# Substitutions in a nanobody designed against VC_1508

The target is the nucleotide-binding protein VC_1508 from Vibrio cholerae serotype O1.

Target sequence: MPSFDIVSEIDAVELRNAVENSTRELASRFDFRNVDASFELKEETVKLAAEDDFQLGQMMDILRGNLAKRGVDARAMKAKDSVHIGKNWYKEAEFKQGLEALLAKKIVKLIKDAKIKVQASIQGDKVRVTGKKRDDLQEVMAMLREANLEQPLQYNNFRE

Starting nanobody, numbered sequentially: QVQLQESGGGLVQAGGSLRLSCAASGSTSSINVMGWYRQAPGKQRELVAVIGGGNTVYADSVKGRFTISRDNAKNTVYLQMDSLRPEDTAVYYCNALVLGYYDEDYWGQGTQVTVSS

Co-folded model of the target and the binder:
């Protein structure tokens, strides 16, 4: 039976490139001269360090700009509250790899409520959609593209 | 238009030192950041060090061993590499970044650094 997967995946290469560009842009800033500030990418989390919370805000603006230039969707990012530890301030921006469980359930419910003749099942961090007709699969994707959901979606693993 | 010319690569024993130079020419007043990247065989190109508006940033793997510096009068950036290790073996590329509505990267041809045991 025809099927495809609904996923929410982060392009690790583009995320790394955005963080590198953010680091270079930070290095160009005269207002950060002699400021202890940095970006560090650890897996899907970007760690920001600075000397005060205002500087972290400026660094978040740099990061958002570079994510946009690299095509990393802002909906994938969740910024945590700033924390003050010792002399410095810290902030984390987590990048959501895979569908979160609540959104996966919401997607299955949306498909069911639309009464499109497909089956949708949650499989770990993705949703698999199976149906008899390709037109029904296309209708699911069209609906989800318009739903303005909390994570960016991609559709892959198309099978006959 | 920015042109970059690297020099100073070569073969050195582990524990030794090399100094890379990168001379920029052309529209050099528009350059916001200069730096060094490296690419080892079979690996992606990685940032080594950058220097901008008086700020420097280093990769963790080279902190304390490498020093980036700039001579603005000569439009030249240097990378002093001390305490070299075999894992520092790579092609080293000079980079110049012009920030704007569209960011522009300019790259040198690369210079080989080989660190033998």
């Amino acid at each position: 039976m025809p099927s495809f997967d609904i996923v929410s995946e982060i392009d690790a290469v583009e995320l790394r490139n955005a963080v590198e560009n953010s680091t270079r842009e930070l290095a160009s800033r005269f207002d950060f001269r002699n400021v202890d500030a940095s970006f560090e990418l650890k897996e899907e989390t970007v760690k920001l360090a600075a000397e005060d919370d205002f500087q972290l805000g400026q660094m978040m603006d740099i990061l958002r700009g570079n994510l946009a230039k690299r095509g990393v969707d802002a909906r994938a990012m969740k910024a945590k509250d700033s924390v003050h530890i010792g002399k410095n301030w810290y902030k984390e921006a987590e990048f959501k790899q895979g569908l979160e469980a609540l959104l996966a359930k919401k997607i299955v419910k949306l498909i069911k409520d639309a009464k499109i003749k497909v089956q949708a099942s949650i499989q770990g961090d993705k949703v698999r959609v199976t149906g008899k007709k390709r037109d029904d699969l296309q209708e699911v994707m069209a609906m989800l593209r318009e739903a303005n959901l909390e994570q960016p979606l991609q559709y892959n693993n198309f099978r006959e | 238009q920015v042109q970059l010319q690297e020099s100073g690569g070569g073969l050195v024993q582990a524990g030794g030192s090399l100094r890379l130079s990168c001379a920029a020419s052309g529209s050099t007043s528009s350059i916001n950041v200069m730096g060094w990247y490296r690419q080892a065989p079979g690996k992606q190109r990685e940032l080594v060090a950058v220097i901008g508006g008086g700020n420097t940033v280093y990769a963790d793997s080279v902190k304390g061993r490498f020093t980036i510096s700039r001579d603005n009068a000569k439009n030249t950036v240097y990378l002093q590499m001390d305490s070299l290790r075999p894992e520092d073996t790579a092609v080293y590329y000079c980079n110049a970044l012009v920030l704007g509505y569209y960011d522009e990267d300019y790259w040198g041809q690369g210079t080989q650094v080989t660190v033998s045991s």

All structures and effects of substitutions described here are computed predictions, not measurements.

## Trial 1: lysine in place of Leu97, glycine in place of Leu99

In the binder's CDR3, Leu97 rests against target Arg24 and Leu99 against target Glu25. The predicted verdict on this pair is a large loss, so the starting design remains the baseline. No reliable pose emerges; Lys97 may repel the arginine, while Gly99 gives up a packing side chain.

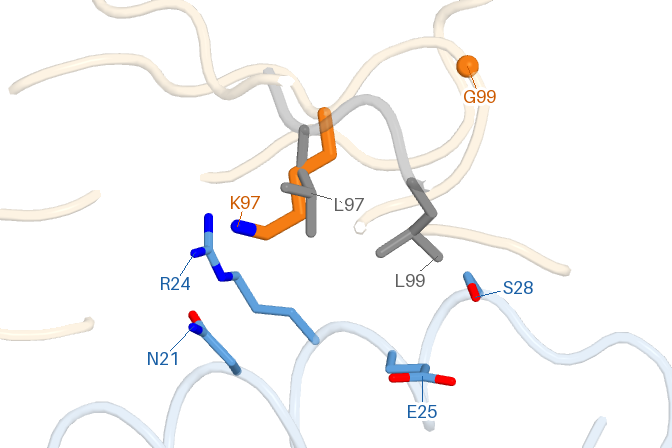
Lys97 and Gly99 overlaid on the baseline pose, with old side chains gray, new ones orange, and target Asn21, Arg24, Glu25 and Ser28 blue. Here and below, any dashes link polar atoms that lie close in one sampled model; the text counts only contacts that most of the models share.

## Trial 2: aspartate in place of Asn32, phenylalanine in place of Val57

Asn32 in CDR1 grazes target Ser28, and Val57 in CDR2 sits against target Thr23. Predicted binding under these substitutions is improved, and both enter the baseline. Asp32 remains peripheral, while Phe57 spans target Thr23, Leu26 and Ala27. The ring's wider coverage of this helix probably outweighs the loss of binder Val50's packing and one Asn55 hydrogen bond, although neither substitution is tested alone.

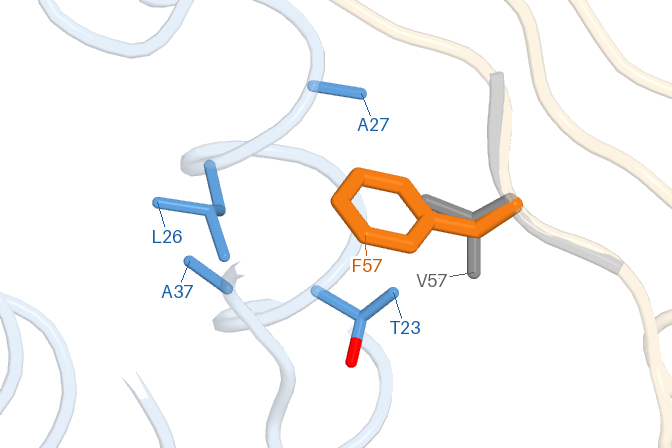
Phenylalanine in place of Val57, with target Thr23, Leu26, Ala27 and Ala37.

## Trial 3: asparagine in place of Gly54, glutamine in place of Asp105

Gly54 shares a backbone hydrogen bond with target Ala27, and Asp105 forms a salt bridge with target Arg24. The bottom line is much poorer predicted binding. Asn54 meets target Arg33, Gln105 offers the Arg24 side chain only a hydrogen bond, and binder Gly53 loses its backbone bond to target Ala27. Either the missing charge or the disturbed loop could be responsible.

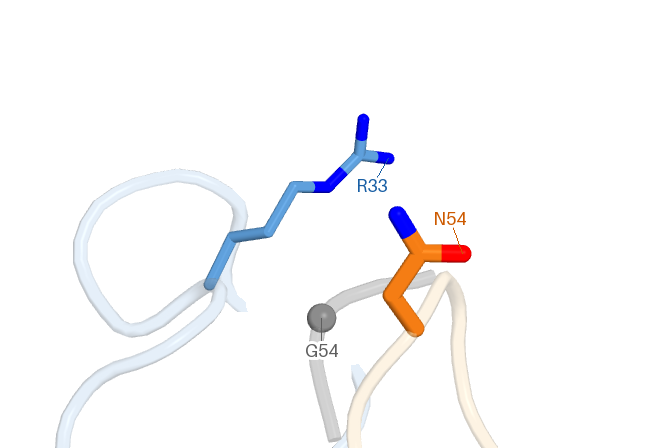
Asparagine in place of Gly54 near target Arg33, with the old binder overlaid on the new pose.

## Trial 4: serine in place of Gly52, glutamine in place of Asn55

Gly52 lightly contacts target Ala27 and Ser28, and Asn55 hydrogen-bonds to that alanine, backbone to backbone. In this variant, the binder's modelled hold is much weaker. Ser52 presses against target Ala27, and Gln55 bonds to the target backbone at Leu26 and Ala27. Binder Gly53 again loses its Ala27 bond, suggesting that larger side chains displace the loop.

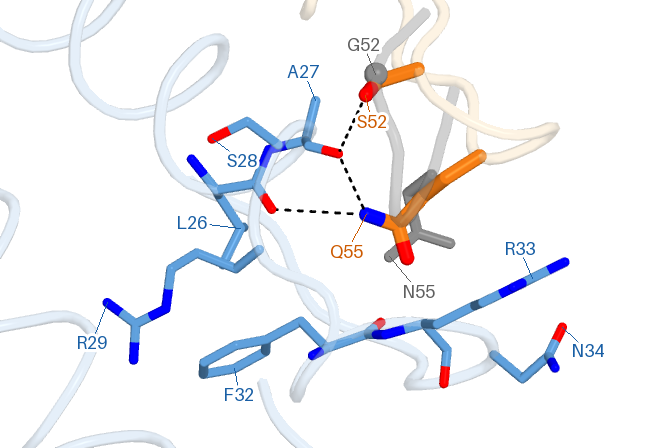
Ser52 and Gln55 with target Leu26, Ala27, Ser28, Arg29, Phe32, Arg33 and Asn34.

## Trial 5: tryptophan in place of Gly54, tyrosine in place of Asn55

Both original residues make backbone hydrogen bonds with target Ala27. This binder is expected to bind far more weakly than the baseline. Its placement is uncertain, plausibly because two aromatic rings cannot fit where the loop hugs the target.

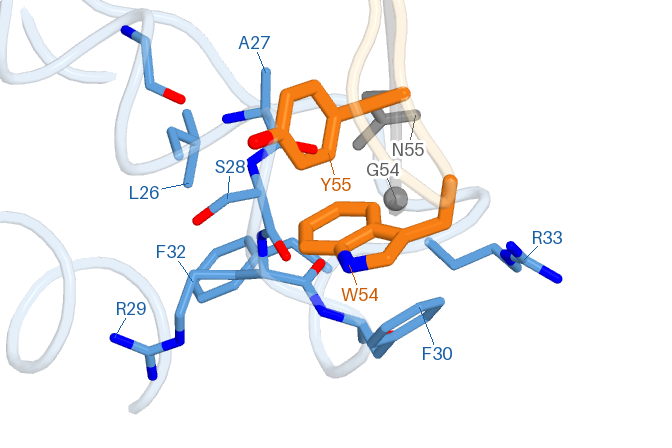
Trp54 and Tyr55 overlaid on the baseline pose, with target Arg24, Leu26 to Phe30, Phe32 and Arg33.

## Trial 6: proline in place of Gly52, phenylalanine in place of Leu99

Gly52 brushes target Ala27 and Ser28, and Leu99 now only skims target Glu25 and Ser28. The computed verdict is a loss. Pro52 packs against target Ala27 and Ser28, and Phe99 against target Glu25. However, the binder loses Gly53's Ala27 bond and some packing by Val33 and Phe57, so the new contacts may come at their neighbours' expense.

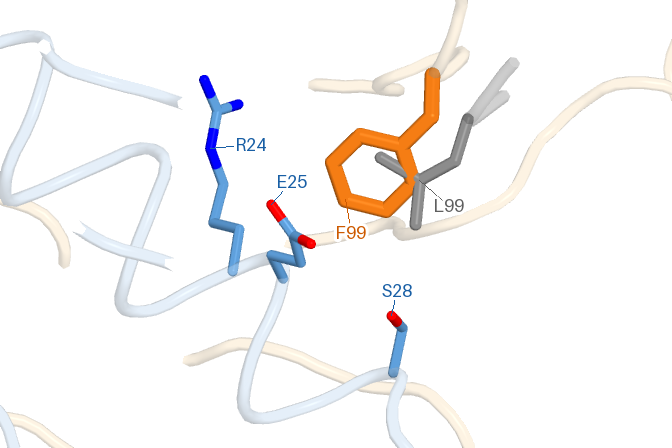
Phenylalanine in place of Leu99, with target Arg24, Glu25 and Ser28.

## Trial 7: glutamate in place of Asp32, threonine in place of Val33

Target Ser28 is touched lightly by Asp32 and more firmly by Val33. Predicted binding under this pair is impaired. Glu32 and Thr33 make the same contacts, which leaves the result unexplained.

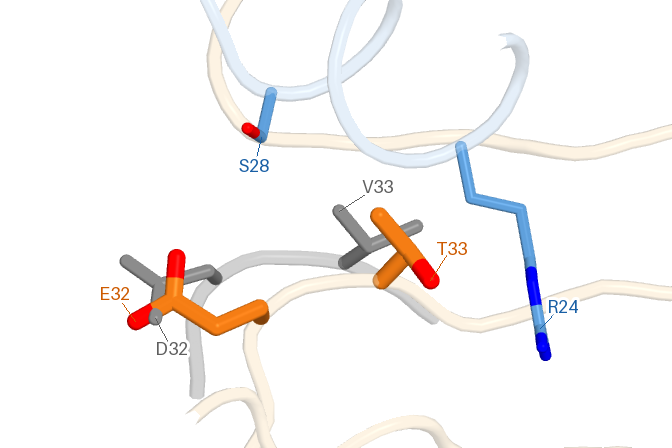
Glu32 and Thr33 with target Arg24 and Ser28.

## Trial 8: phenylalanine in place of Asn55, isoleucine in place of Phe57

Asn55 bonds to the backbone of target Ala27, and Phe57 covers target Thr23, Leu26 and Ala27. The upshot is far poorer modelled binding. No dependable pose results; crowding at position 55 and loss of the ring at 57 may both contribute.

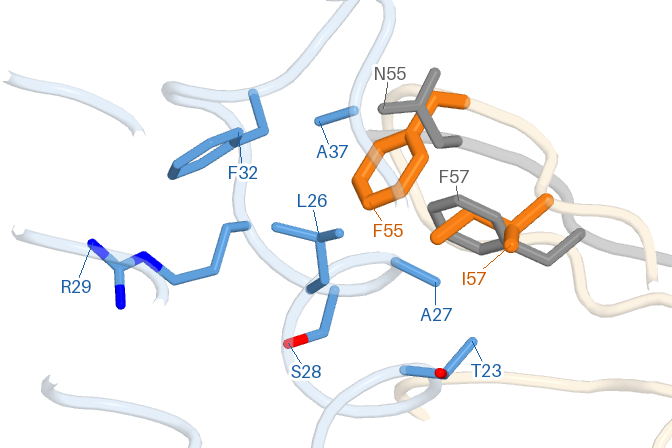
Phe55 and Ile57 with target Thr23, Leu26 to Arg29, Phe32 and Ala37.

## Trial 9: arginine in place of Phe57, lysine in place of Leu97

Phe57 lies across target Thr23, Leu26 and Ala27, and Leu97 against target Arg24. In this variant, the predicted hold is much weaker. The complex cannot be modelled with confidence, perhaps because one positive charge lands on a largely nonpolar patch and another beside an arginine.

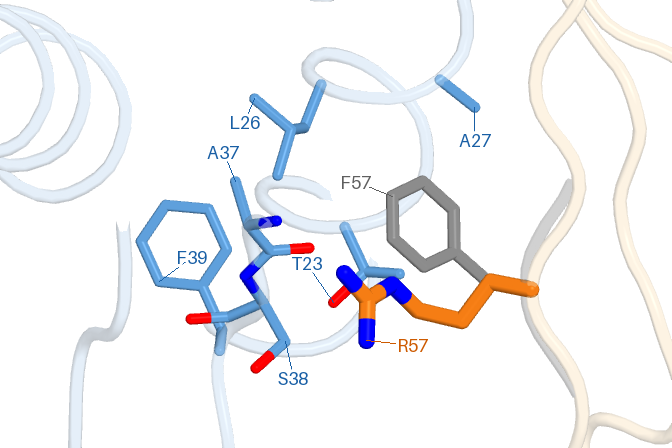
Arg57 overlaid on the baseline pose, with target Thr23, Leu26, Ala27, Ala37, Ser38 and Phe39.

## Trial 10: leucine in place of Val33, valine in place of Phe57

Val33 contacts target Ser28, while Phe57 spans target Thr23, Leu26 and Ala27. This binder is predicted to bind far more weakly than the baseline. It has no reliable pose; leucine may crowd the helix while valine gives up the ring's reach.

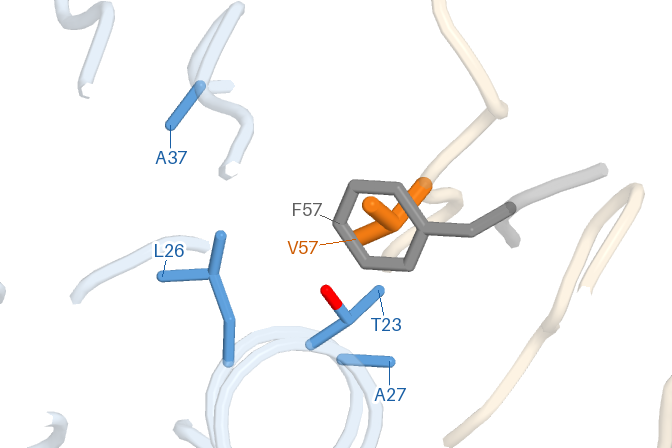
Valine in place of Phe57, with target Thr23, Leu26, Ala27 and Ala37.

## Trial 11: asparagine in place of Gly54, proline in place of Leu97

Gly54 bonds to the backbone of target Ala27, and Leu97 leans on target Arg24. The predicted verdict is a loss. Pro97 keeps that packing, while Asn54 only grazes target Arg33. Gains elsewhere apparently fail to offset two broken links: binder Gly53's bond to target Ala27 and Asp103's salt bridge to target Lys69.

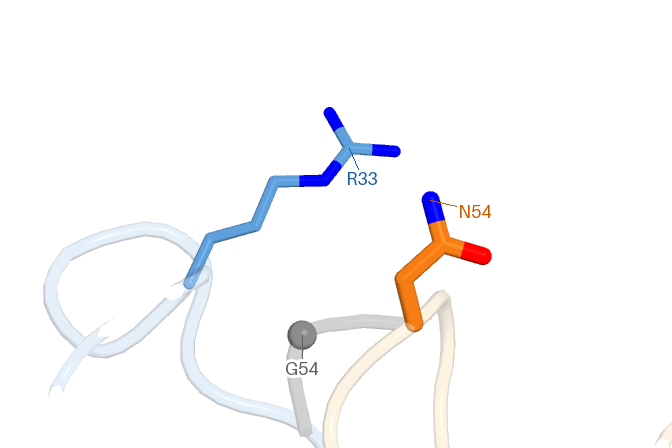
Asparagine in place of Gly54 beside target Arg33, with the old binder overlaid on the new pose.

## Trial 12: isoleucine in place of both Val50 and Phe57

Val50 skims target Arg24 and Ala27, and Phe57 covers target Thr23, Leu26 and Ala27. Modelled binding under these substitutions is impaired. Ile50 fills in against target Thr23, Arg24 and Ala27, but Ile57 misses target Leu26 and binder Gly53 loses its Ala27 bond. These losses probably outweigh the added packing.

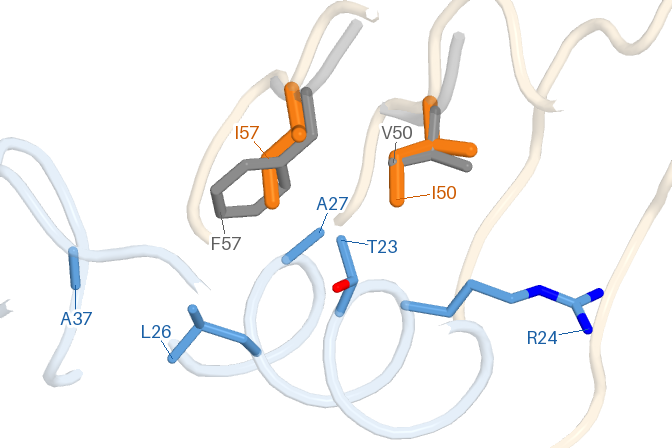
Ile50 and Ile57 with target Thr23, Arg24, Leu26, Ala27 and Ala37.

## Trial 13: valine in place of Phe57, glutamate in place of Asp103

Phe57 occupies the same helical patch, and Asp103 pairs with target Lys69. The bottom line is poorer predicted binding. Val57 retains the patch and reaches target Ser38, but Glu103 finds no steady partner and binder Gly53 loses its Ala27 bond. Keeping the charge alone seems insufficient to keep the salt bridge.

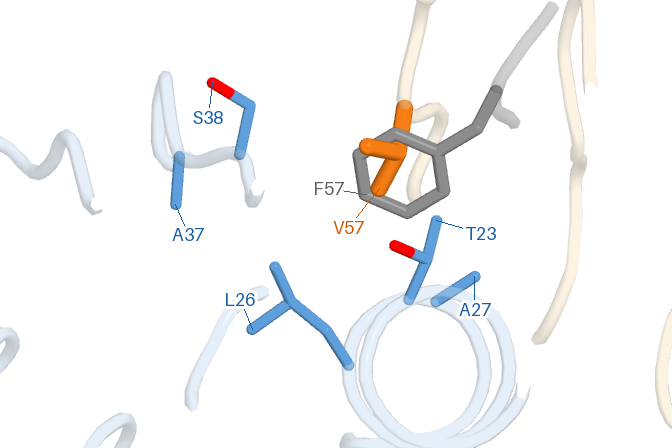
Valine in place of Phe57, with target Thr23, Leu26, Ala27, Ala37 and Ser38.

## Trial 14: histidine in place of Gly52, glutamate in place of Gly53

Gly52 brushes target Ala27 and Ser28, while Gly53's backbone bonds to target Ala27 and Arg33. In this variant, the computed hold is much weaker. His52 packs where glycine only brushed, and Glu53 forms a salt bridge with target Arg33. That bridge appears a poor exchange for the backbone bonds it replaces.

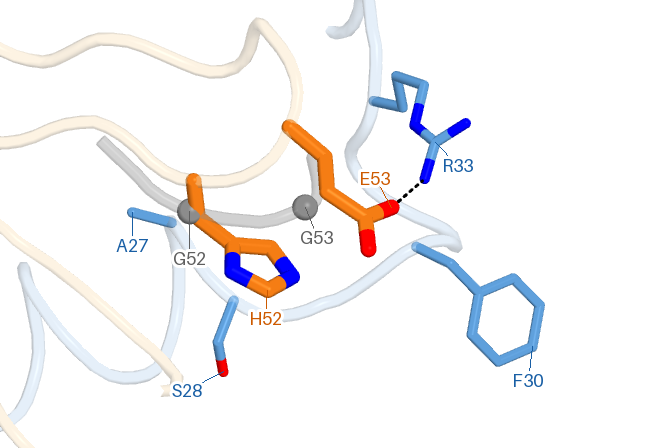
His52 and Glu53 with target Ala27, Ser28, Phe30 and Arg33.

## Trial 15: alanine in place of Leu97, glutamine in place of Tyr101

Leu97 rests on target Arg24, and Tyr101 has no consistent target contact. This binder is predicted to bind more strongly than the baseline, and replaces it. Ala97 only grazes target Arg24, as Gln101 does target Lys69.

Binder Gln44, Leu47 and Val50 gain packing on target Val13, Thr23 and Arg24, respectively, while Val33 loses its packing on target Ser28 and Tyr37 its hydrogen bond to target Arg24. The smaller side chains may let the binder settle differently, but their separate effects are unknown.

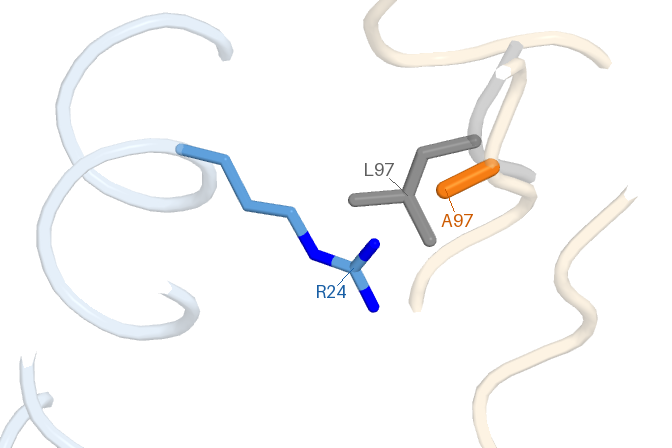
Alanine in place of Leu97, with target Arg24.

## Trial 16: threonine in place of Asp32, phenylalanine in place of Gly53

Asp32 lightly contacts target Ser28, and Gly53 bonds to the backbone of target Ala27. The predicted verdict is a large loss. No trustworthy pose emerges, possibly because the ring prevents CDR2's close approach.

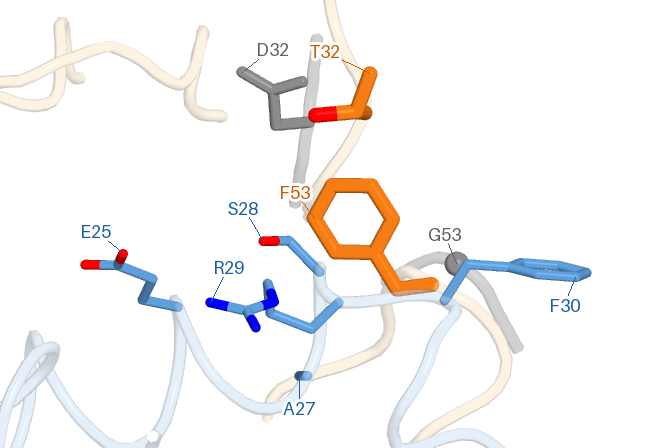
Thr32 and Phe53 overlaid on the baseline pose, with target Glu25 and Ala27 to Phe30.

## Trial 17: glutamine in place of Val33, aspartate in place of Asn95

Val33 now sits against target Arg24, which Asn95 just reaches. Predicted binding under this pair is severely impaired. Without a reliable pose, contacts cannot explain why, though burying polar groups may cost more than attraction to the arginine repays.

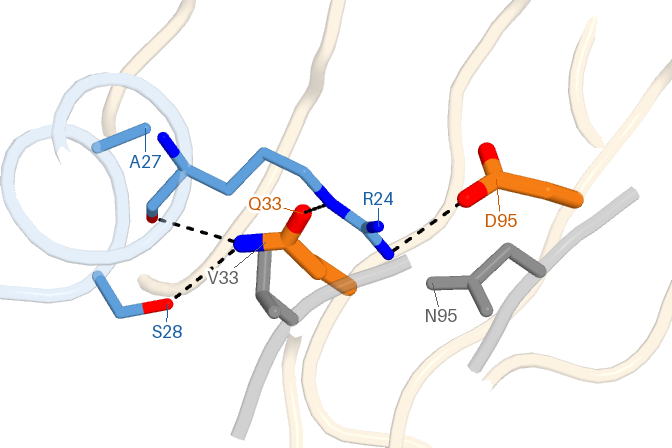
Gln33 and Asp95 with target Arg24, Ala27 and Ser28.

## The final design and what the predictions favor

The best design comes from trial 15 and carries Asp32, Phe57, Ala97 and Gln101. It has a confidently modelled interface and is predicted to bind far better than the start.

Final sequence: QVQLQESGGGLVQAGGSLRLSCAASGSTSSIDVMGWYRQAPGKQRELVAVIGGGNTFYADSVKGRFTISRDNAKNTVYLQMDSLRPEDTAVYYCNAAVLGQYDEDYWGQGTQVTVSS

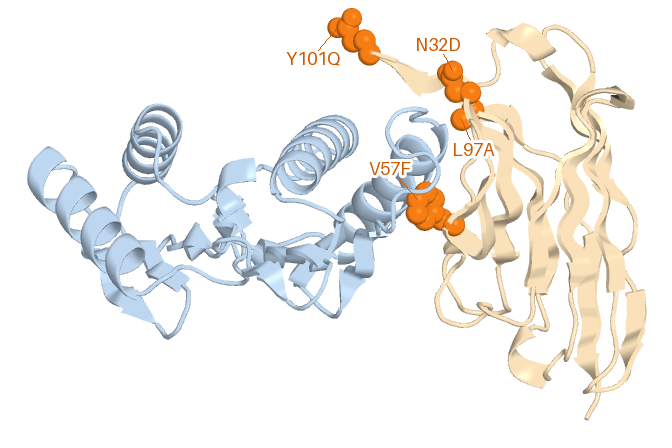
The final complex, with the target pale blue, the binder pale orange and the substituted side chains as orange spheres.

The predictions favor phenylalanine at binder position 57, covering target Thr23, Leu26 and Ala27. They also favor a compact CDR2, with glycines at 52 to 54 and Asn55: every variant that loses Gly53's backbone bond to target Ala27 fares worse.

Around target Arg24, the favored binder supplies modest nonpolar side chains at Val33, Val50 and Ala97, and salt bridges from Asp103 and Asp105, with Asp103 also engaging target Lys69. Leu99 meets target Glu25, while framework Gln44, Arg45 and Leu47 extend the interface to target Val13, Arg16 and Glu20.

Because the substitutions come in pairs, rules for single positions remain inferences. Within that limit, the predictions argue against added bulk at binder positions 52 to 55, lysine at 97, larger or polar residues at 33, and replacing Phe57, Asp103 or Asp105.